# Nanobody edits against glycine cleavage system protein H

A tryptophan in a loop is the bulkiest residue of this site on glycine cleavage system protein H from Limosilactobacillus. The site is otherwise largely strands, mixing hydrophobic and acidic side chains. The binder is a nanobody, numbered sequentially along its chain. All structures and binding effects here are computed predictions, not measurements.

Target: MKTMDEYDDWWLVKEPSQEGTMVTIGFLSSRIQEWGHLLFLDLPMVGAILNRGDLFVSIEAANAITFSASPVTGKIIAINPALNGWVNHQASGSDWLMKLLIKD

Starting nanobody: DVQLVESGGGLVQPGGSLRLSCAASESISSIRTLAWYRQGPGEQRELVAVINRIDITEYADSVKGRFTISRDNAKNMVYLLMSNLRPEDTAVYYCNRNGNGPWGQGTQVTVSS

Each variant is built on the running best, initially the starting nanobody, and compared with it.

## CDR2 and the neighboring loops

The first variant pairs I56→A in CDR2 with N100→W in CDR3. Binder I56 packs against target I65, and N100 against target M45 and A48. The pair is predicted to be tolerated, and is not kept. The alanine only grazes target I65 and F67, the tryptophan retains M45, and binder I54 picks up target E60. Opposing effects could be cancelling.

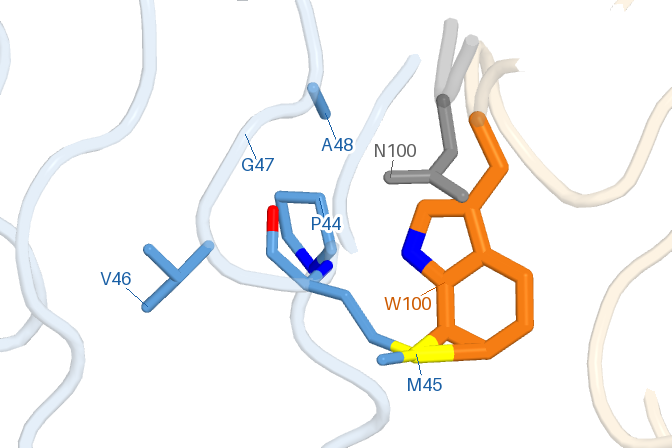
N100→W near target P44 through A48, with the old side chain gray, the new one orange and the target's residues blue. Only one of the repeated predictions is pictured each time, with dashes for its possible hydrogen bonds; the discussion ignores those that don't recur across predictions.

N52→H replaces a CDR2 residue that hydrogen-bonds to target S58 and rests on F67. Predicted binding is weaker. The histidine bonds to target E60 instead, while binder R53 loses target F40 and its salt bridge to E60. The larger ring seems to disturb its neighbors, and new contacts elsewhere do not compensate.

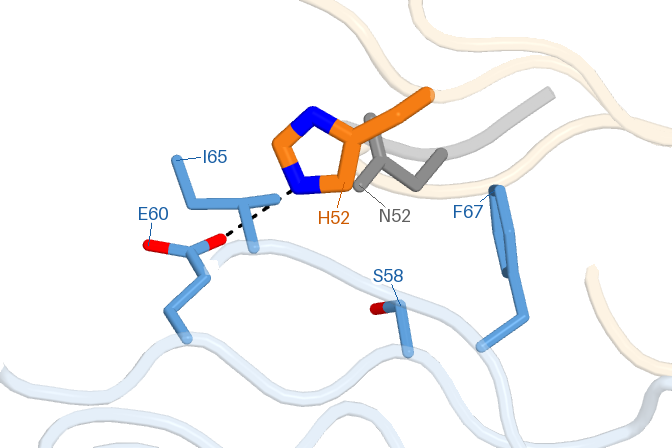
N52→H with target S58, E60, I65 and F67.

Binder I54, also in CDR2, lies against target I65. I54→A scores below the running best. Alanine makes no lasting contact, probably because it is too short to cover this hydrophobic strand residue.

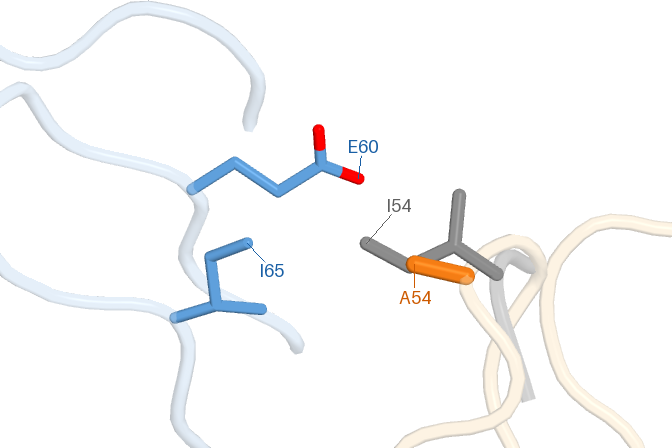
I54→A beside target E60 and I65.

I31→L alters a CDR1 residue with no stable contact to the target. The edit is computed to be neutral and is left behind. Leucine makes no stable contact either, consistent with a position outside the interface.

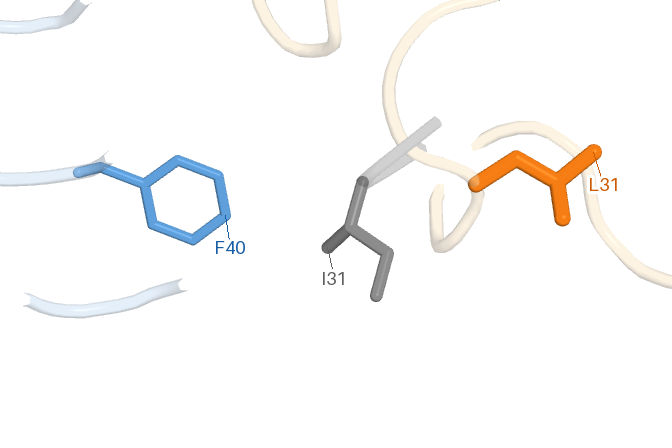
I31→L near target F40.

In CDR2, E58→T shortens a side chain that lies on target L55 and F67. This is predicted to diminish binding. Threonine touches the same residues, so the contacts do not explain the loss.

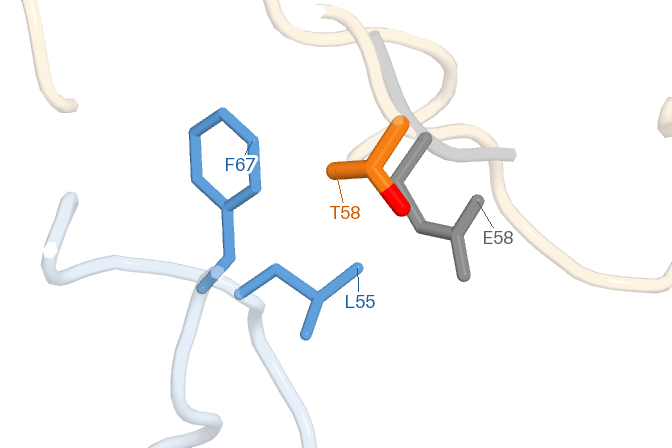
E58→T with target L55 and F67.

R53→S removes the CDR2 arginine that packs on target F40 and forms a salt bridge with E60. It is predicted to be severely damaging. The complex no longer settles into a reliable pose, suggesting that arginine's length and charge help position the nanobody.

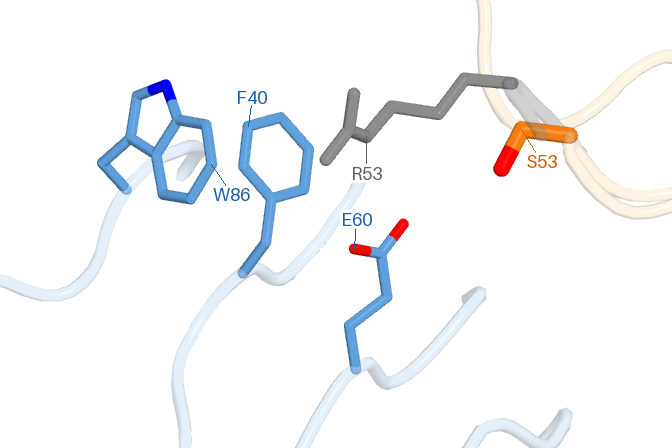
R53→S with target F40, E60 and W86.

## CDR3 and CDR1 around target D42

One variant combines L34→V in CDR1 with N98→W in CDR3. Binder L34 has no persistent target contact, and N98 touches target P44. Predicted binding is much stronger, and both edits enter the running best.

V34 stays clear of the target. W98 hydrogen-bonds to the backbone of target D42 and lies across P44, L55 through S58, and F67. Binder R97 gains a salt bridge to target D42 and N100 a bond to the target's M45 backbone, while binder R45 loses its bond to target N51. An indole covering hydrophobic surface is the likely source of the gain, though the edits are not separated.

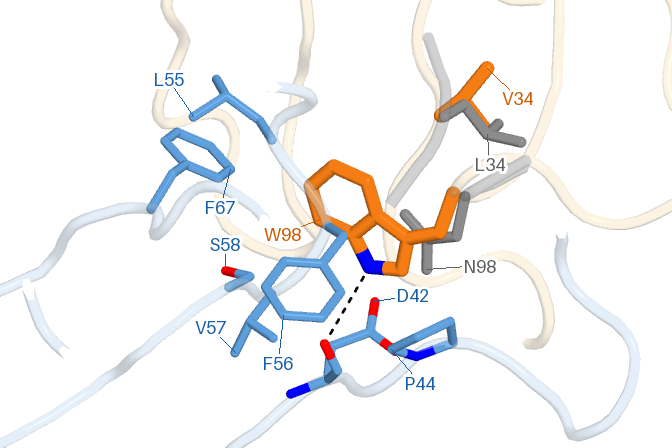
N98→W and L34→V with target D42, P44, L55 through S58, and F67.

Binder N100 now both touches target M45 and bonds to its backbone. N100→I is computed to be unfavorable. Isoleucine packs on target P44 and A48 but cannot make that side-chain hydrogen bond, and in this setting the exchange apparently does not pay.

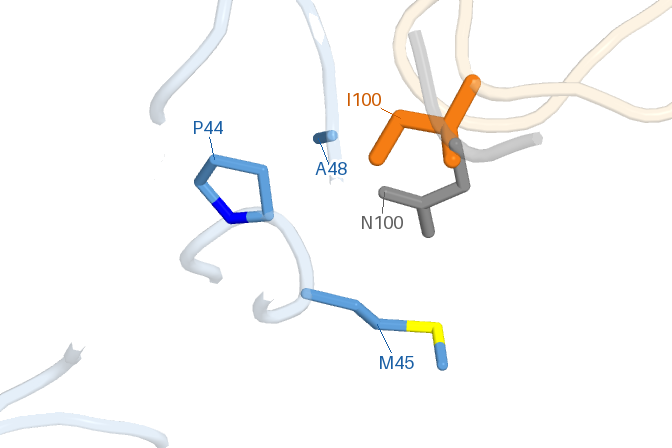
N100→I with target P44, M45 and A48.

T33→I changes a CDR1 residue that holds target D42 through backbone and side-chain hydrogen bonds. The variant scores below the running best. Isoleucine merely rests against D42, and binder W98 and N100 also lose their bonds to the target backbone. The threonine hydroxyl may help keep both loops aligned.

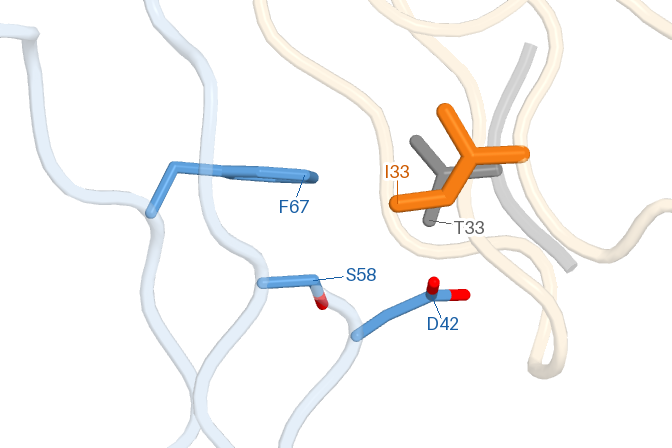
T33→I with target D42, S58 and F67.

Next door, binder R32 leans on target F40 and D42. R32→S is predicted to be tolerated and is not adopted. Serine hydrogen-bonds to D42, which may offset the lost packing.

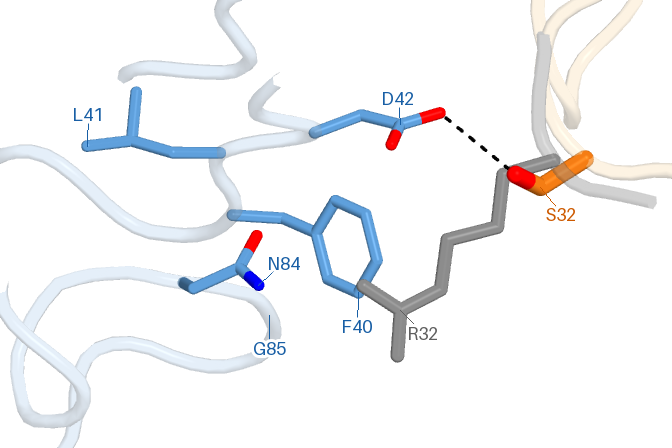
R32→S with target F40, L41, D42, N84 and G85.

## CDR2 beside target E60 and I65

R53→S is applied to the present running best, where the arginine reaches target W86 as well as F40 and E60. The edit is predicted to be damaging, though less so than before. Serine only brushes E60. Binder W98 may now supply enough anchoring to soften the loss.

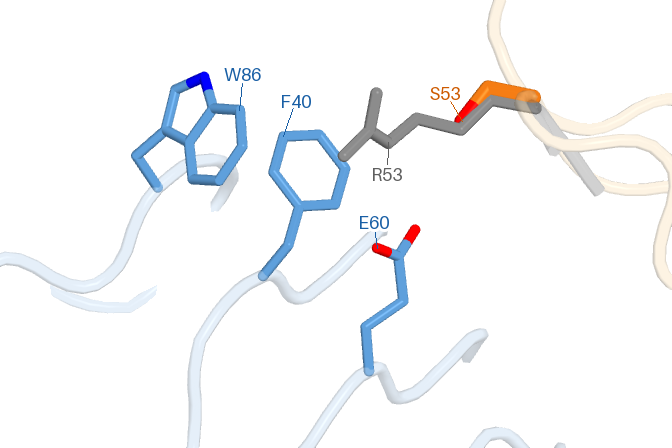
R53→S beside target F40, E60 and W86.

I56→N puts a polar side chain where the binder meets target I65. Predicted binding is about the same, so isoleucine stays. Asparagine still contacts I65, suggesting that this position need not be hydrophobic.

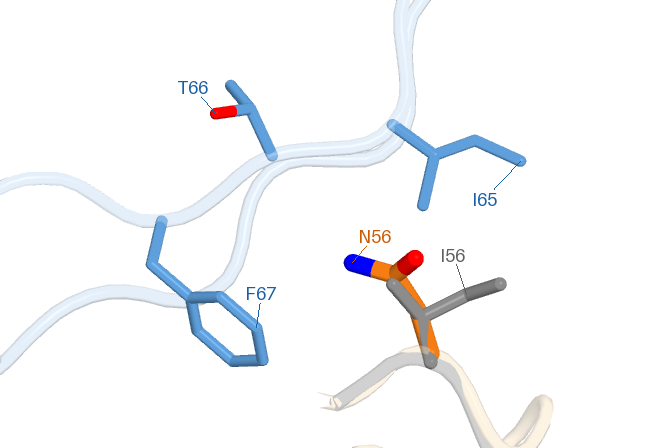
I56→N with target I65, T66 and F67.

## CDR3 along target P44 to F56

Binder G99 just skims target A48 and I49. G99→W is predicted to boost binding and joins the running best. The tryptophan packs on target L50, D54 and F56 and hydrogen-bonds to the L55 backbone, while framework Q44 gains a bond to target N51. The ring probably covers surface that glycine leaves bare.

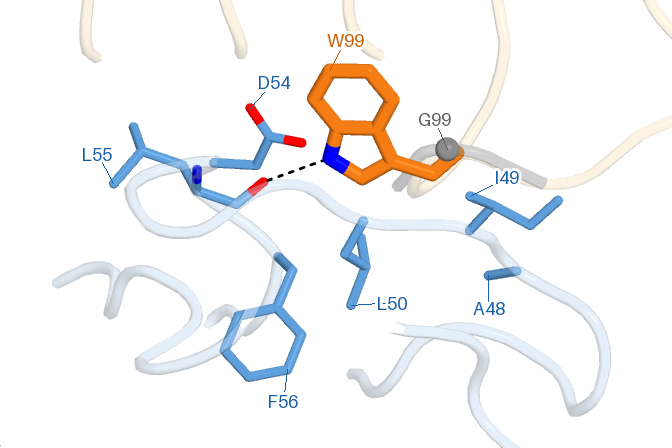
G99→W with target A48, I49, L50, D54, L55 and F56.

N100→R replaces the asparagine that still packs on target M45 and bonds to its backbone. It scores below the running best. Arginine keeps the packing but not the bond, and the salt bridge to target D42 passes from binder R97 to R32. A charged side chain may gain too little from this nonpolar loop to repay the bond.

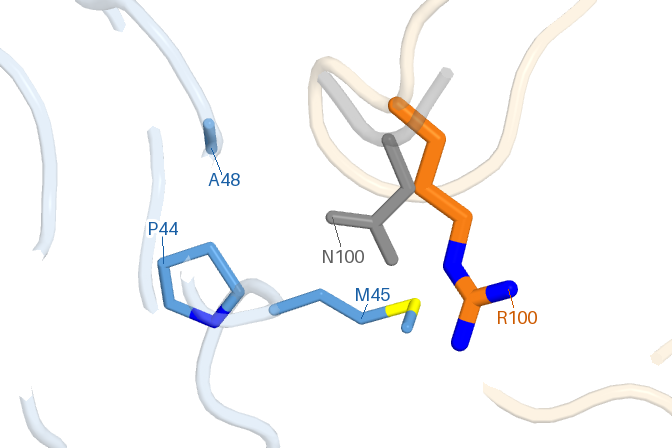
N100→R with target P44, M45 and A48.

N100→I removes those same asparagine contacts with target M45, this time with binder W99 alongside. The edit is predicted to be advantageous and is carried forward. Isoleucine now lies on target M45, G47 and A48. Binder W98 adds a bond to the target's F56 backbone, although R97 loses its salt bridge. Only position 99 differs from the earlier N100→I variant, so W99 probably shifts the loop to seat isoleucine better.

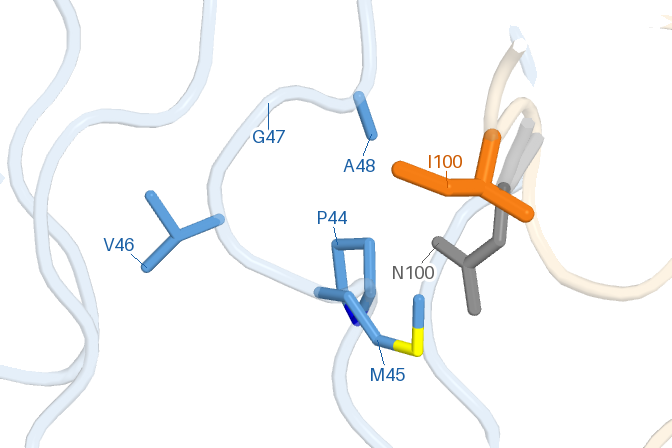
N100→I with target P44 through A48.

W98→Y swaps the binder ring that spans target D42, P44, L55 through S58, and F67, and bonds to the D42 and F56 backbones. Predicted binding is far weaker. Tyrosine touches only target M45, and binder W99 slides to target L55 and V57, losing its backbone bond. Being aromatic is apparently not enough: the indole's shape and NH donor seem to organize CDR3.

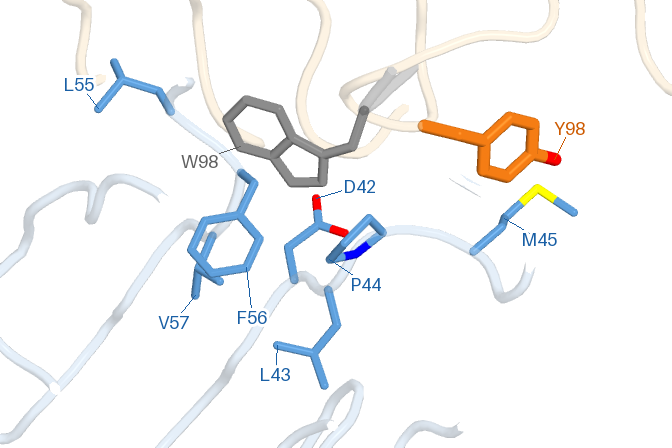
W98→Y with target D42, L43, P44, M45, L55, F56 and V57.

## The strand bearing target I65 and F67

I56→W enlarges the CDR2 side chain resting on target I65. The variant scores level with the running best and is not retained. Tryptophan adds a bond to the I65 backbone and packing on target F67, with no predicted benefit. Together with the alanine and asparagine variants, this suggests a permissive position.

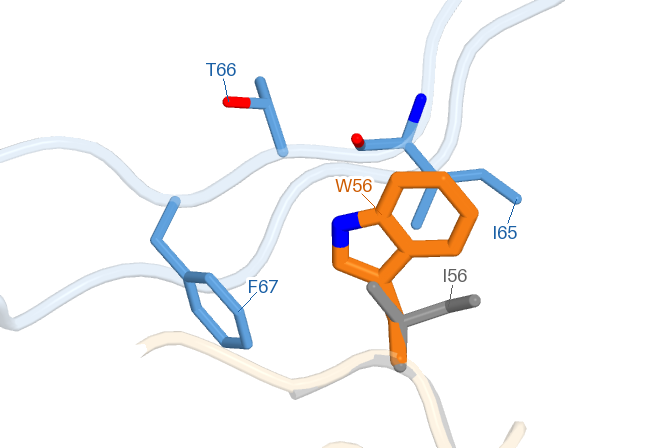
I56→W with target I65, T66 and F67.

## The whole interface

The best design carries L34→V, N98→W, G99→W and N100→I. It scores far above the starting nanobody, and its interface is modelled with confidence.

Final nanobody: DVQLVESGGGLVQPGGSLRLSCAASESISSIRTVAWYRQGPGEQRELVAVINRIDITEYADSVKGRFTISRDNAKNMVYLLMSNLRPEDTAVYYCNRWWIGPWGQGTQVTVSS

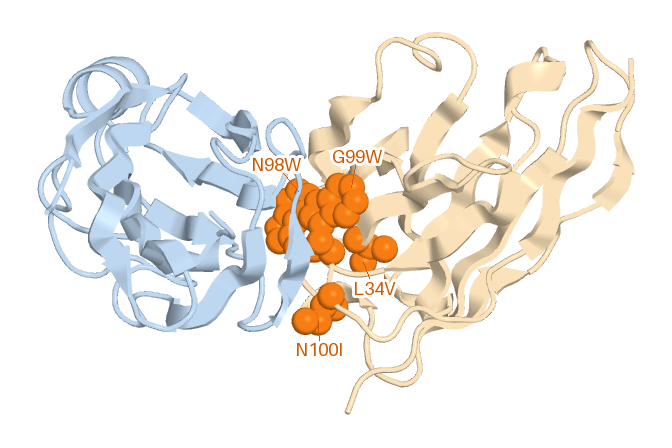
The final complex, with the target pale blue, the binder pale orange and the side chains that differ from the start as orange spheres.

The predictions favor a hydrophobic CDR3 that also hydrogen-bonds to the target's backbone. That means tryptophan at binder 98, across target P44, L55 through S58, and F67, and tryptophan at 99, against target L50 and F56. Isoleucine at 100, on target M45 through A48, is favored only with W99 present.

Around this core, the predictions favor threonine at binder 33 for target D42, a compact asparagine at 52 for target S58, and arginine at 53 for target E60, F40 and W86. They also favor isoleucine at 54 to cover target I65, and glutamate over threonine at 58. Binder positions 31, 32 and 56 accept the substitutions tried, without gain.

The edits predicted to cost most are tyrosine at binder 98 and serine at 53. Others to avoid are isoleucine at 33, histidine at 52, alanine at 54 and arginine at 100.